Picture an arginine on a strand of the target, its positive charge beside a run of threonines, with a helix nearby that offers a methionine, a phenylalanine and an asparagine. What should a small protein bring to such a place? The target is 2-aminomuconate deaminase from Pseudomonadota, and the binder is a 66-residue minibinder. Every verdict on binding below rests on a computed estimate of the interface, and the structures are modelled too; nothing here has been measured.

Target sequence: MNASPTESTRPQPLGAYPAHVRAGDFIYLSGTSARLPDGSIAGTTRHADGSVAHDIEVQTRTVIENMRSALAEAGADLSHCIDVTVFLTDMRDFPRYNAVYGEYFASARAARTTVGVRELPKPDMIVEMKAVAYLPQA
Starting binder sequence: GVKMRAYKLTIFILEPGAKRPLVDRVYFERPASATKKEVREFAETLVDSVAKDHPGAKVWYVLKRL

The arginine is the target's R112. In the starting design, the binder's D24 forms a salt bridge with it, while the backbones of binder R25 and Y27 hydrogen-bond along target R112, T114 and G116. The binder's helix 1 lies against the target's helix: F42 meets M91, L46 and V50 meet F94, and S49 and D53 hydrogen-bond to N98. This design is the first current lead.

What happens if three contact residues change at once, L22D, V26S and S49P? In the binder's strand 2, L22 packs against target R109 and V26 against M91, F94 and T114; on helix 1, S49 touches F94 and P95 and hydrogen-bonds to N98. The variant is expected to be a much weaker binder, and the current lead stays. The model finds no reliable placement, so no new contacts can be read. Proline tends to disrupt helices, which may contribute, but the three replacements are not separated.

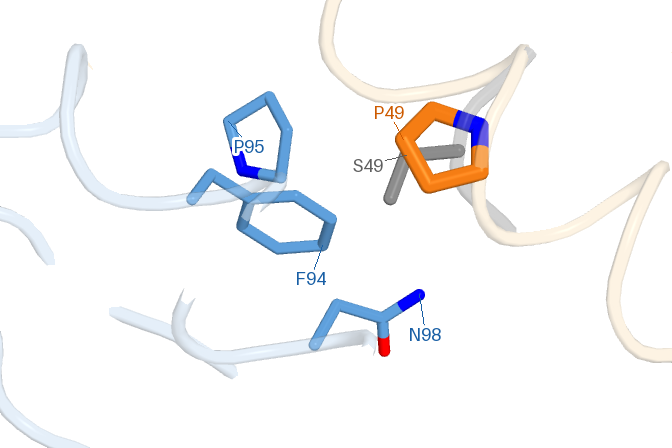
Binder S49P near target F94, P95 and N98, with the old side chain gray, the new one orange and target residues blue. Only one of the repeated predictions is pictured each time, with dashes for its possible hydrogen bonds; the description keeps to bonds found in a majority of the models.

Does the ring of Y27 matter? This strand 2 residue packs on target T113 and V115 while its backbone bonds to T114 and G116. Try Y27I alone. Predicted binding is essentially unchanged, and the lead is kept. I27 retains the backbone bonds and the V115 contact but loses T113. Perhaps another hydrophobic side chain is enough here.

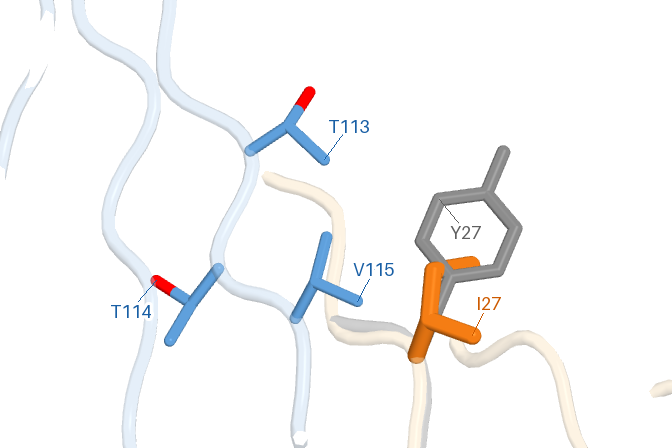
Binder Y27I beside target T113, T114 and V115.

Could an aromatic ring stand in for the charge facing R112? D24Y tests this on strand 2, where D24 both packs against that arginine and forms the salt bridge. The modelled interface deteriorates sharply, so D24 stays. Y24 still packs on R112, but the salt bridge is gone; the likely cost is the lost negative charge.

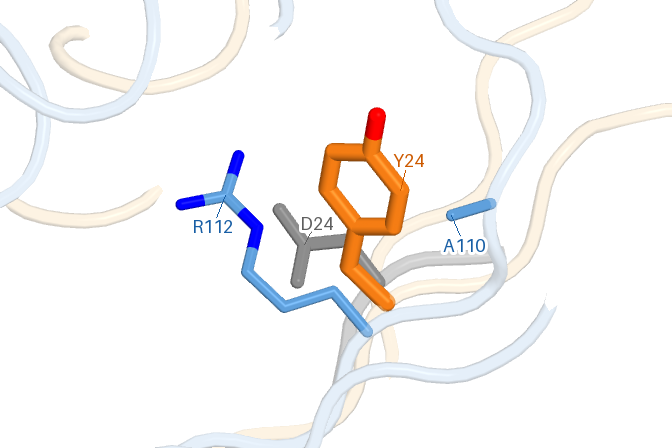
Binder D24Y facing target A110 and R112.

What if the helix contacts are resized? Here F42L and V50F come together with E15K. F42 packs on target M91 and V50 on F94, both from helix 1, while E15, in a loop, only grazes R109. This variant is predicted to diminish binding greatly, and the lead does not move. No dependable pose emerges. E15K does set a positive charge near a positive R109, but nothing shows which replacement is responsible.

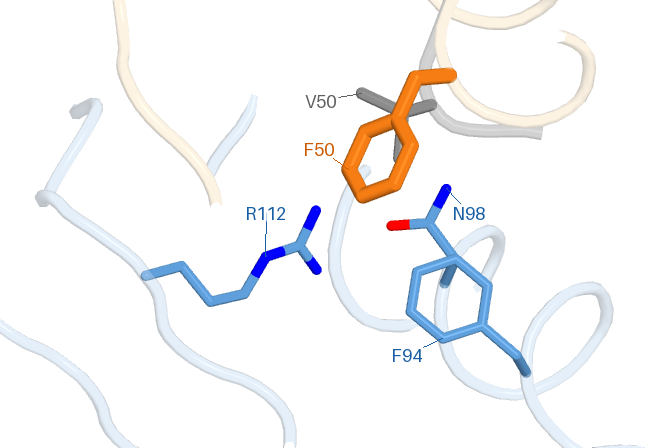
Binder V50F near target F94, N98 and R112.

Can longer or greasier side chains serve as well? Take R25F, F28M and S49Q. R25 packs on target T113 beyond its backbone bonds to R112 and T114, F28 packs on M91, and S49 holds N98 through two hydrogen bonds while touching F94 and P95. Predicted binding is reduced, and all three are dropped. F25 and M28 keep their predecessors' contacts. Q49 keeps its backbone bond to N98 but not the second one, and V26 loses T114. The lost hydrogen bond is one plausible reason among several.

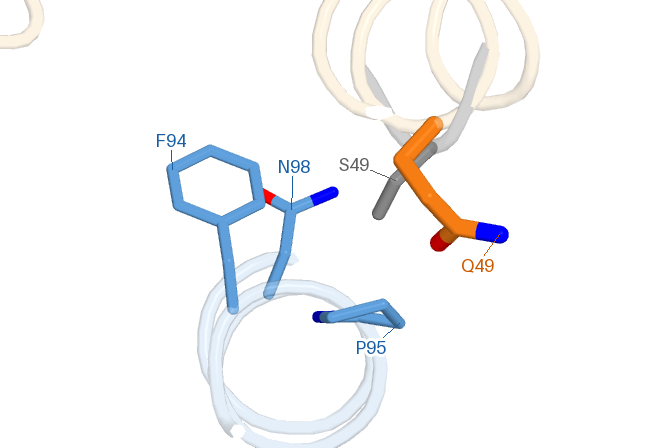
Binder S49Q with target F94, P95 and N98.

How much can be trimmed away? R25A and L46S shorten two side chains, one packing on target T113 and the other on F94, while S49M swaps the small polar residue at N98 for a larger, oily one. The variant is expected to hurt binding badly, leaving the lead as it was. Again the model commits to no pose. Losing hydrophobic surface at L46 could matter, yet the set cannot say.

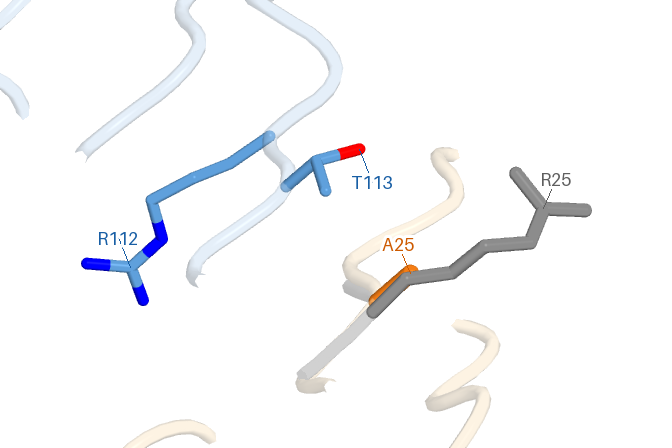
Binder R25A near target R112 and T113.

And if charge is added instead? The replacements are R20K in a loop, Y27R on strand 2 and S49E on helix 1. R20 has no steady contact at this point; Y27 packs on target T113 and V115, and S49 bonds to N98. The result is a weaker predicted binder, and the lead holds. K20 brushes R109, R27 keeps its backbone bonds and V115, and E49 still packs on F94 and P95 but loses both bonds to N98. F42 also drops M91. The missing N98 bonds may explain part of the decline.

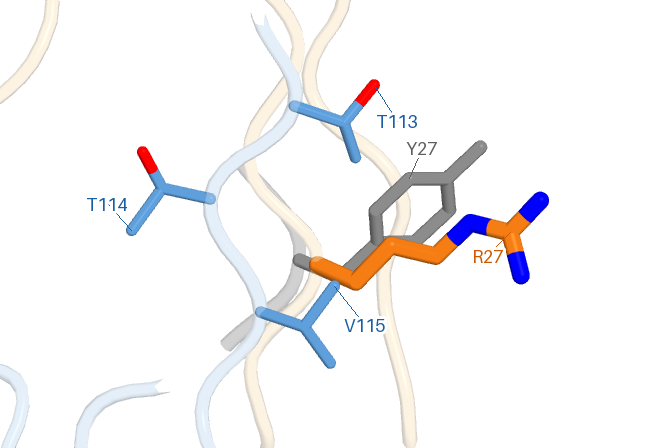
Binder Y27R beside target T113, T114 and V115.

Would a large ring at the far end of the helix contact find more to hold? D53 makes one hydrogen bond to target N98. D53W arrives with F42Q, which alters the contact with M91, and L46S, which alters the one with F94. The modelled interface deteriorates, and none of the three is carried forward. W53 does reach A99, G102, E103 and A106, but the N98 bond disappears. Q42 only skims M91, S46 still packs on F94, and V26 loses M91 and T114. More surface at one position may not repay polar and hydrophobic losses elsewhere.

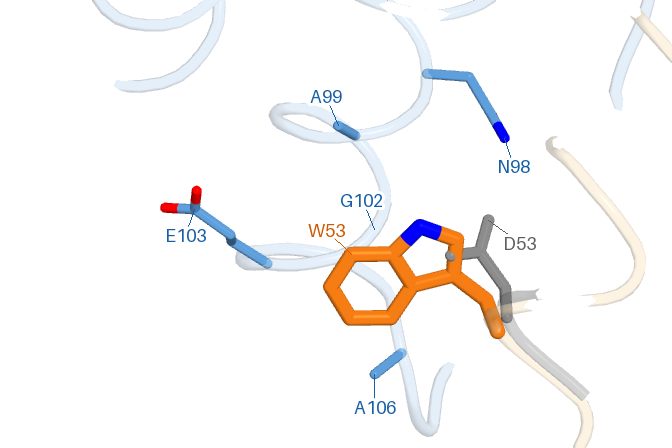
Binder D53W near target N98, A99, G102, E103 and A106.

Can neutral polar groups do the work of strand 2? D24Q replaces the salt bridge partner of target R112, R25Q the residue packing on T113, and V26H the one touching M91, F94 and T114. Binding is predicted to diminish, so the strand reverts. Q24 gains a hydrogen bond to R112 but carries no charge to pair with it. Q25 keeps only its backbone bonds; H26 bonds to T114 and touches F94 and R112, but gives up M91. The lost charge pairing is a reasonable suspect, though not an isolated one.

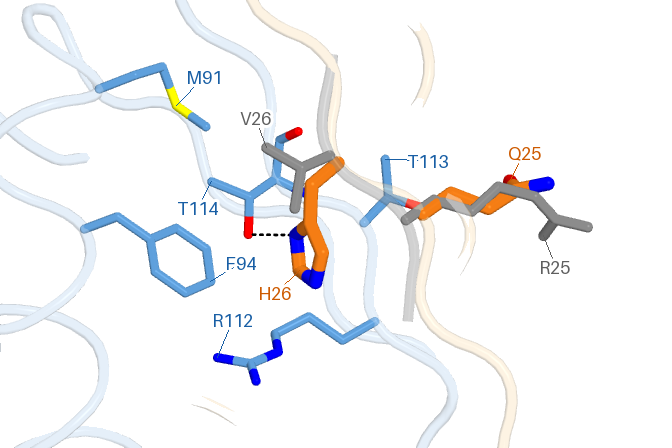
Binder V26H and R25Q near target M91, F94, R112, T113 and T114.

What does the negative charge of D53 contribute? D53N removes it while keeping a similar size, next to target N98. This single replacement is predicted to boost binding, and N53 joins the current lead. Its side chain now bonds to the backbone of N98 as well as keeping the earlier bond, and it packs on G102. R25 loses T113 and V26 loses M91, so the gain comes despite some losses. A neutral amide probably suits the polar N98 better than a carboxylate.

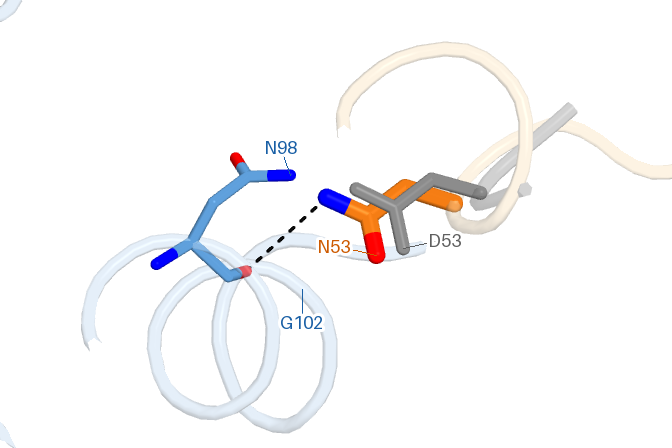
Binder D53N with target N98 and G102.

Is the amide itself enough, or does its reach count? N53Q lengthens it, alongside L22Y, where leucine packs on target R109, and L46D, where leucine packs on F94. The variant is expected to be a weaker binder, and N53 remains. Q53 keeps both bonds to N98 but trades G102 for packing on N98. Y22 hardly meets R109, D46 still touches F94, and R20 loses a backbone bond to R109. A charge placed against F94 is a likely burden, but the effects are mixed.

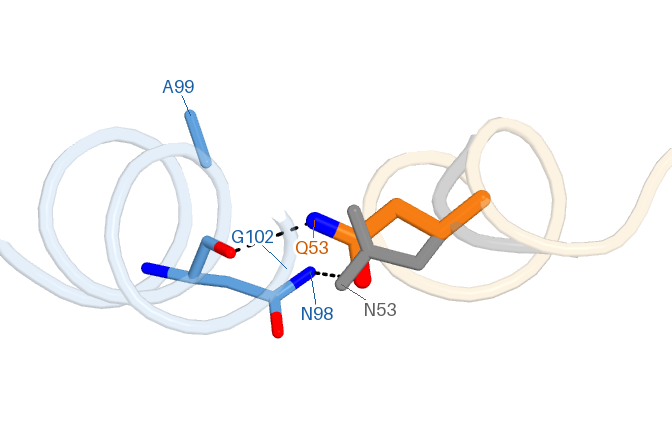
Binder N53Q near target N98, A99 and G102.

Could position 24 accept a rigid residue? D24P takes away the acid that packs on and pairs with target R112. Predicted binding is reduced by a large margin, and D24 is retained. The model no longer places the residue with confidence, so contacts offer no detail. Loss of the charge again fits the outcome.

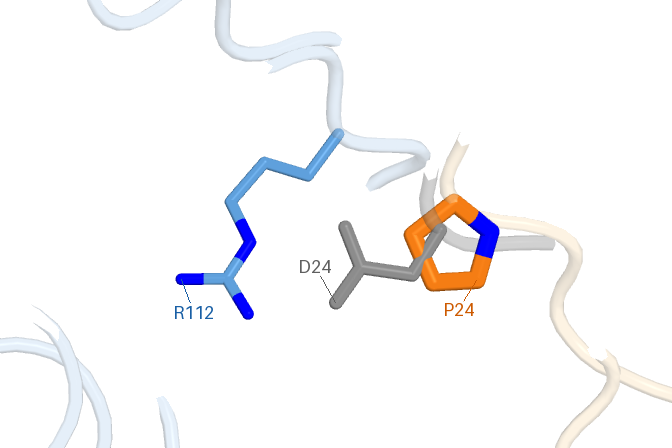
Binder D24P facing target R112.

Might bulk on strand 2 compensate for lost charge? The set is D24M, R25Y and R20G. D24 pairs with target R112, R25 now offers only backbone bonds to R112 and T114, and the backbone of R20 bonds to R109. The variant is predicted to diminish binding, and the lead is unaltered. Y25 gains packing on T113 and V26 regains M91, but M24 only packs on R112, and G20 barely meets R109. Extra packing apparently does not offset the losses, the salt bridge among them.

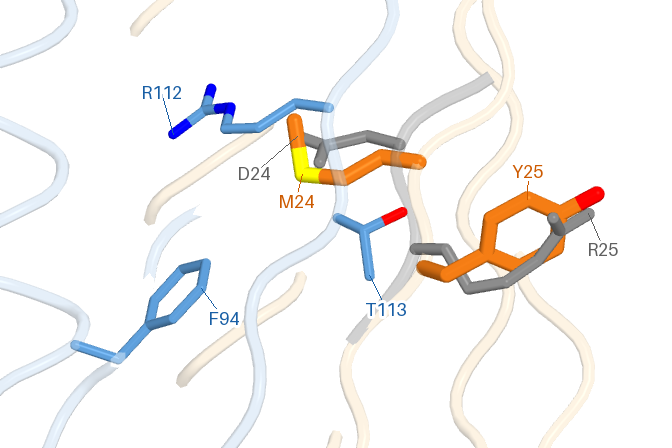
Binder R25Y and D24M near target F94, R112 and T113.

With N53 in place, does Y27 now matter more? Y27I is asked again, against the same target T113 and V115. There is no real change in predicted binding, and Y27 stays. I27 keeps the backbone bonds and V115, loses T113, and R25 recovers T113. As before, a hydrophobic side chain seems sufficient.

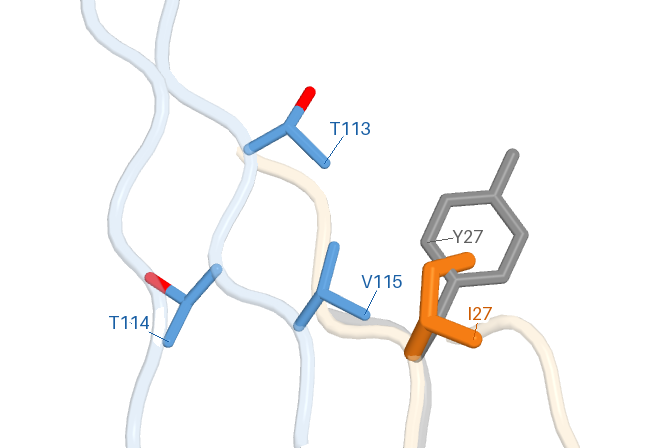
Binder Y27I beside target T113, T114 and V115, in the design carrying N53.

What if the changes are gentler? R25K keeps the positive charge, V26A shrinks a side chain that packs on target F94 and T114, and T45I adds a hydrophobic group on helix 1 where there is no steady contact. The modelled interface improves, and all three replacements enter the lead. K25 keeps its backbone bonds and packs on T113. A26 merely grazes M91 and T114, and I45 grazes P95. The contact at T113 may help, but credit belongs to the set.

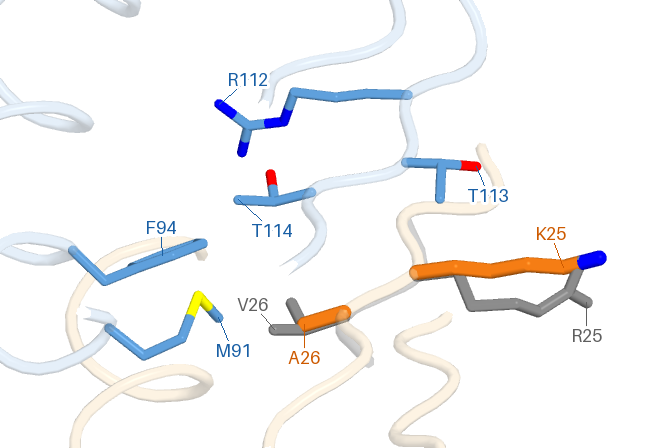
Binder R25K and V26A near target M91, F94, R112, T113 and T114.

Would a ring at S49 profit from its hydrophobic neighbors? S49F replaces the small residue that touches target F94 and P95 and bonds twice to N98. It is expected to hurt, and heavily, so S49 stays. F49 keeps P95 and the backbone bond but loses F94 and the second N98 bond, while F42 loses M91. The ring is probably too large for this spot.

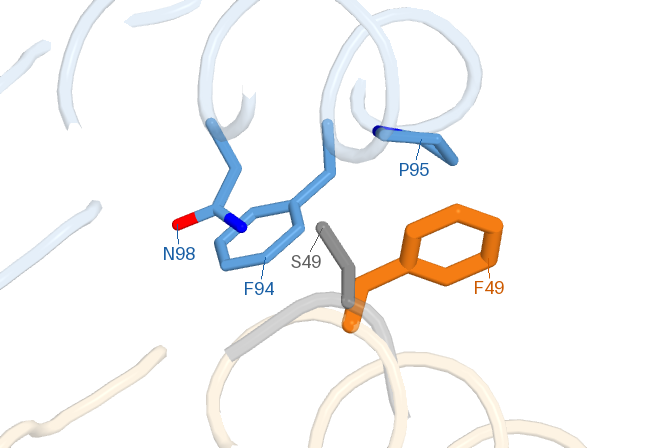
Binder S49F with target F94, P95 and N98.

The overall best is therefore the starting design with R25K, V26A, T45I and D53N, predicted to be a far stronger binder than the start.

Final binder sequence: GVKMRAYKLTIFILEPGAKRPLVDKAYFERPASATKKEVREFAEILVDSVAKNHPGAKVWYVLKRL

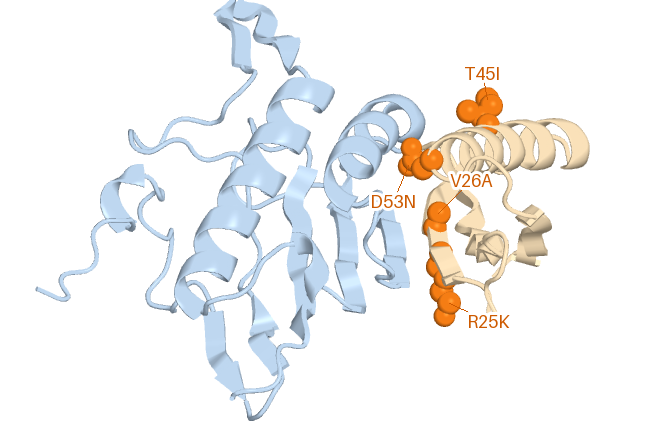
The whole modelled complex, target pale blue and binder pale orange, with the side chains that differ from the start as orange spheres.

So what does this target want? The predictions favor an acid at position 24, facing R112: tyrosine and proline alone each cost a great deal, and glutamine and methionine appear only in weaker sets. At 49 they favor a small polar serine beside N98; phenylalanine alone is costly, and every other replacement tried sits in a losing set. At 53, asparagine is preferred to aspartate, while tryptophan and glutamine remain unproven because they came with other changes.

Hydrophobic residues at 42, 46 and 50 cover M91 and F94, and the sets that alter them all fall, though none isolates the cause. Position 27 tolerates tyrosine or isoleucine; arginine was tried only in a weaker set. Lysine at 25 and alanine at 26 belong to a winning set, so their separate worth is open. Above all, the predictions advise against giving up the charge at 24 or crowding the helix at 49.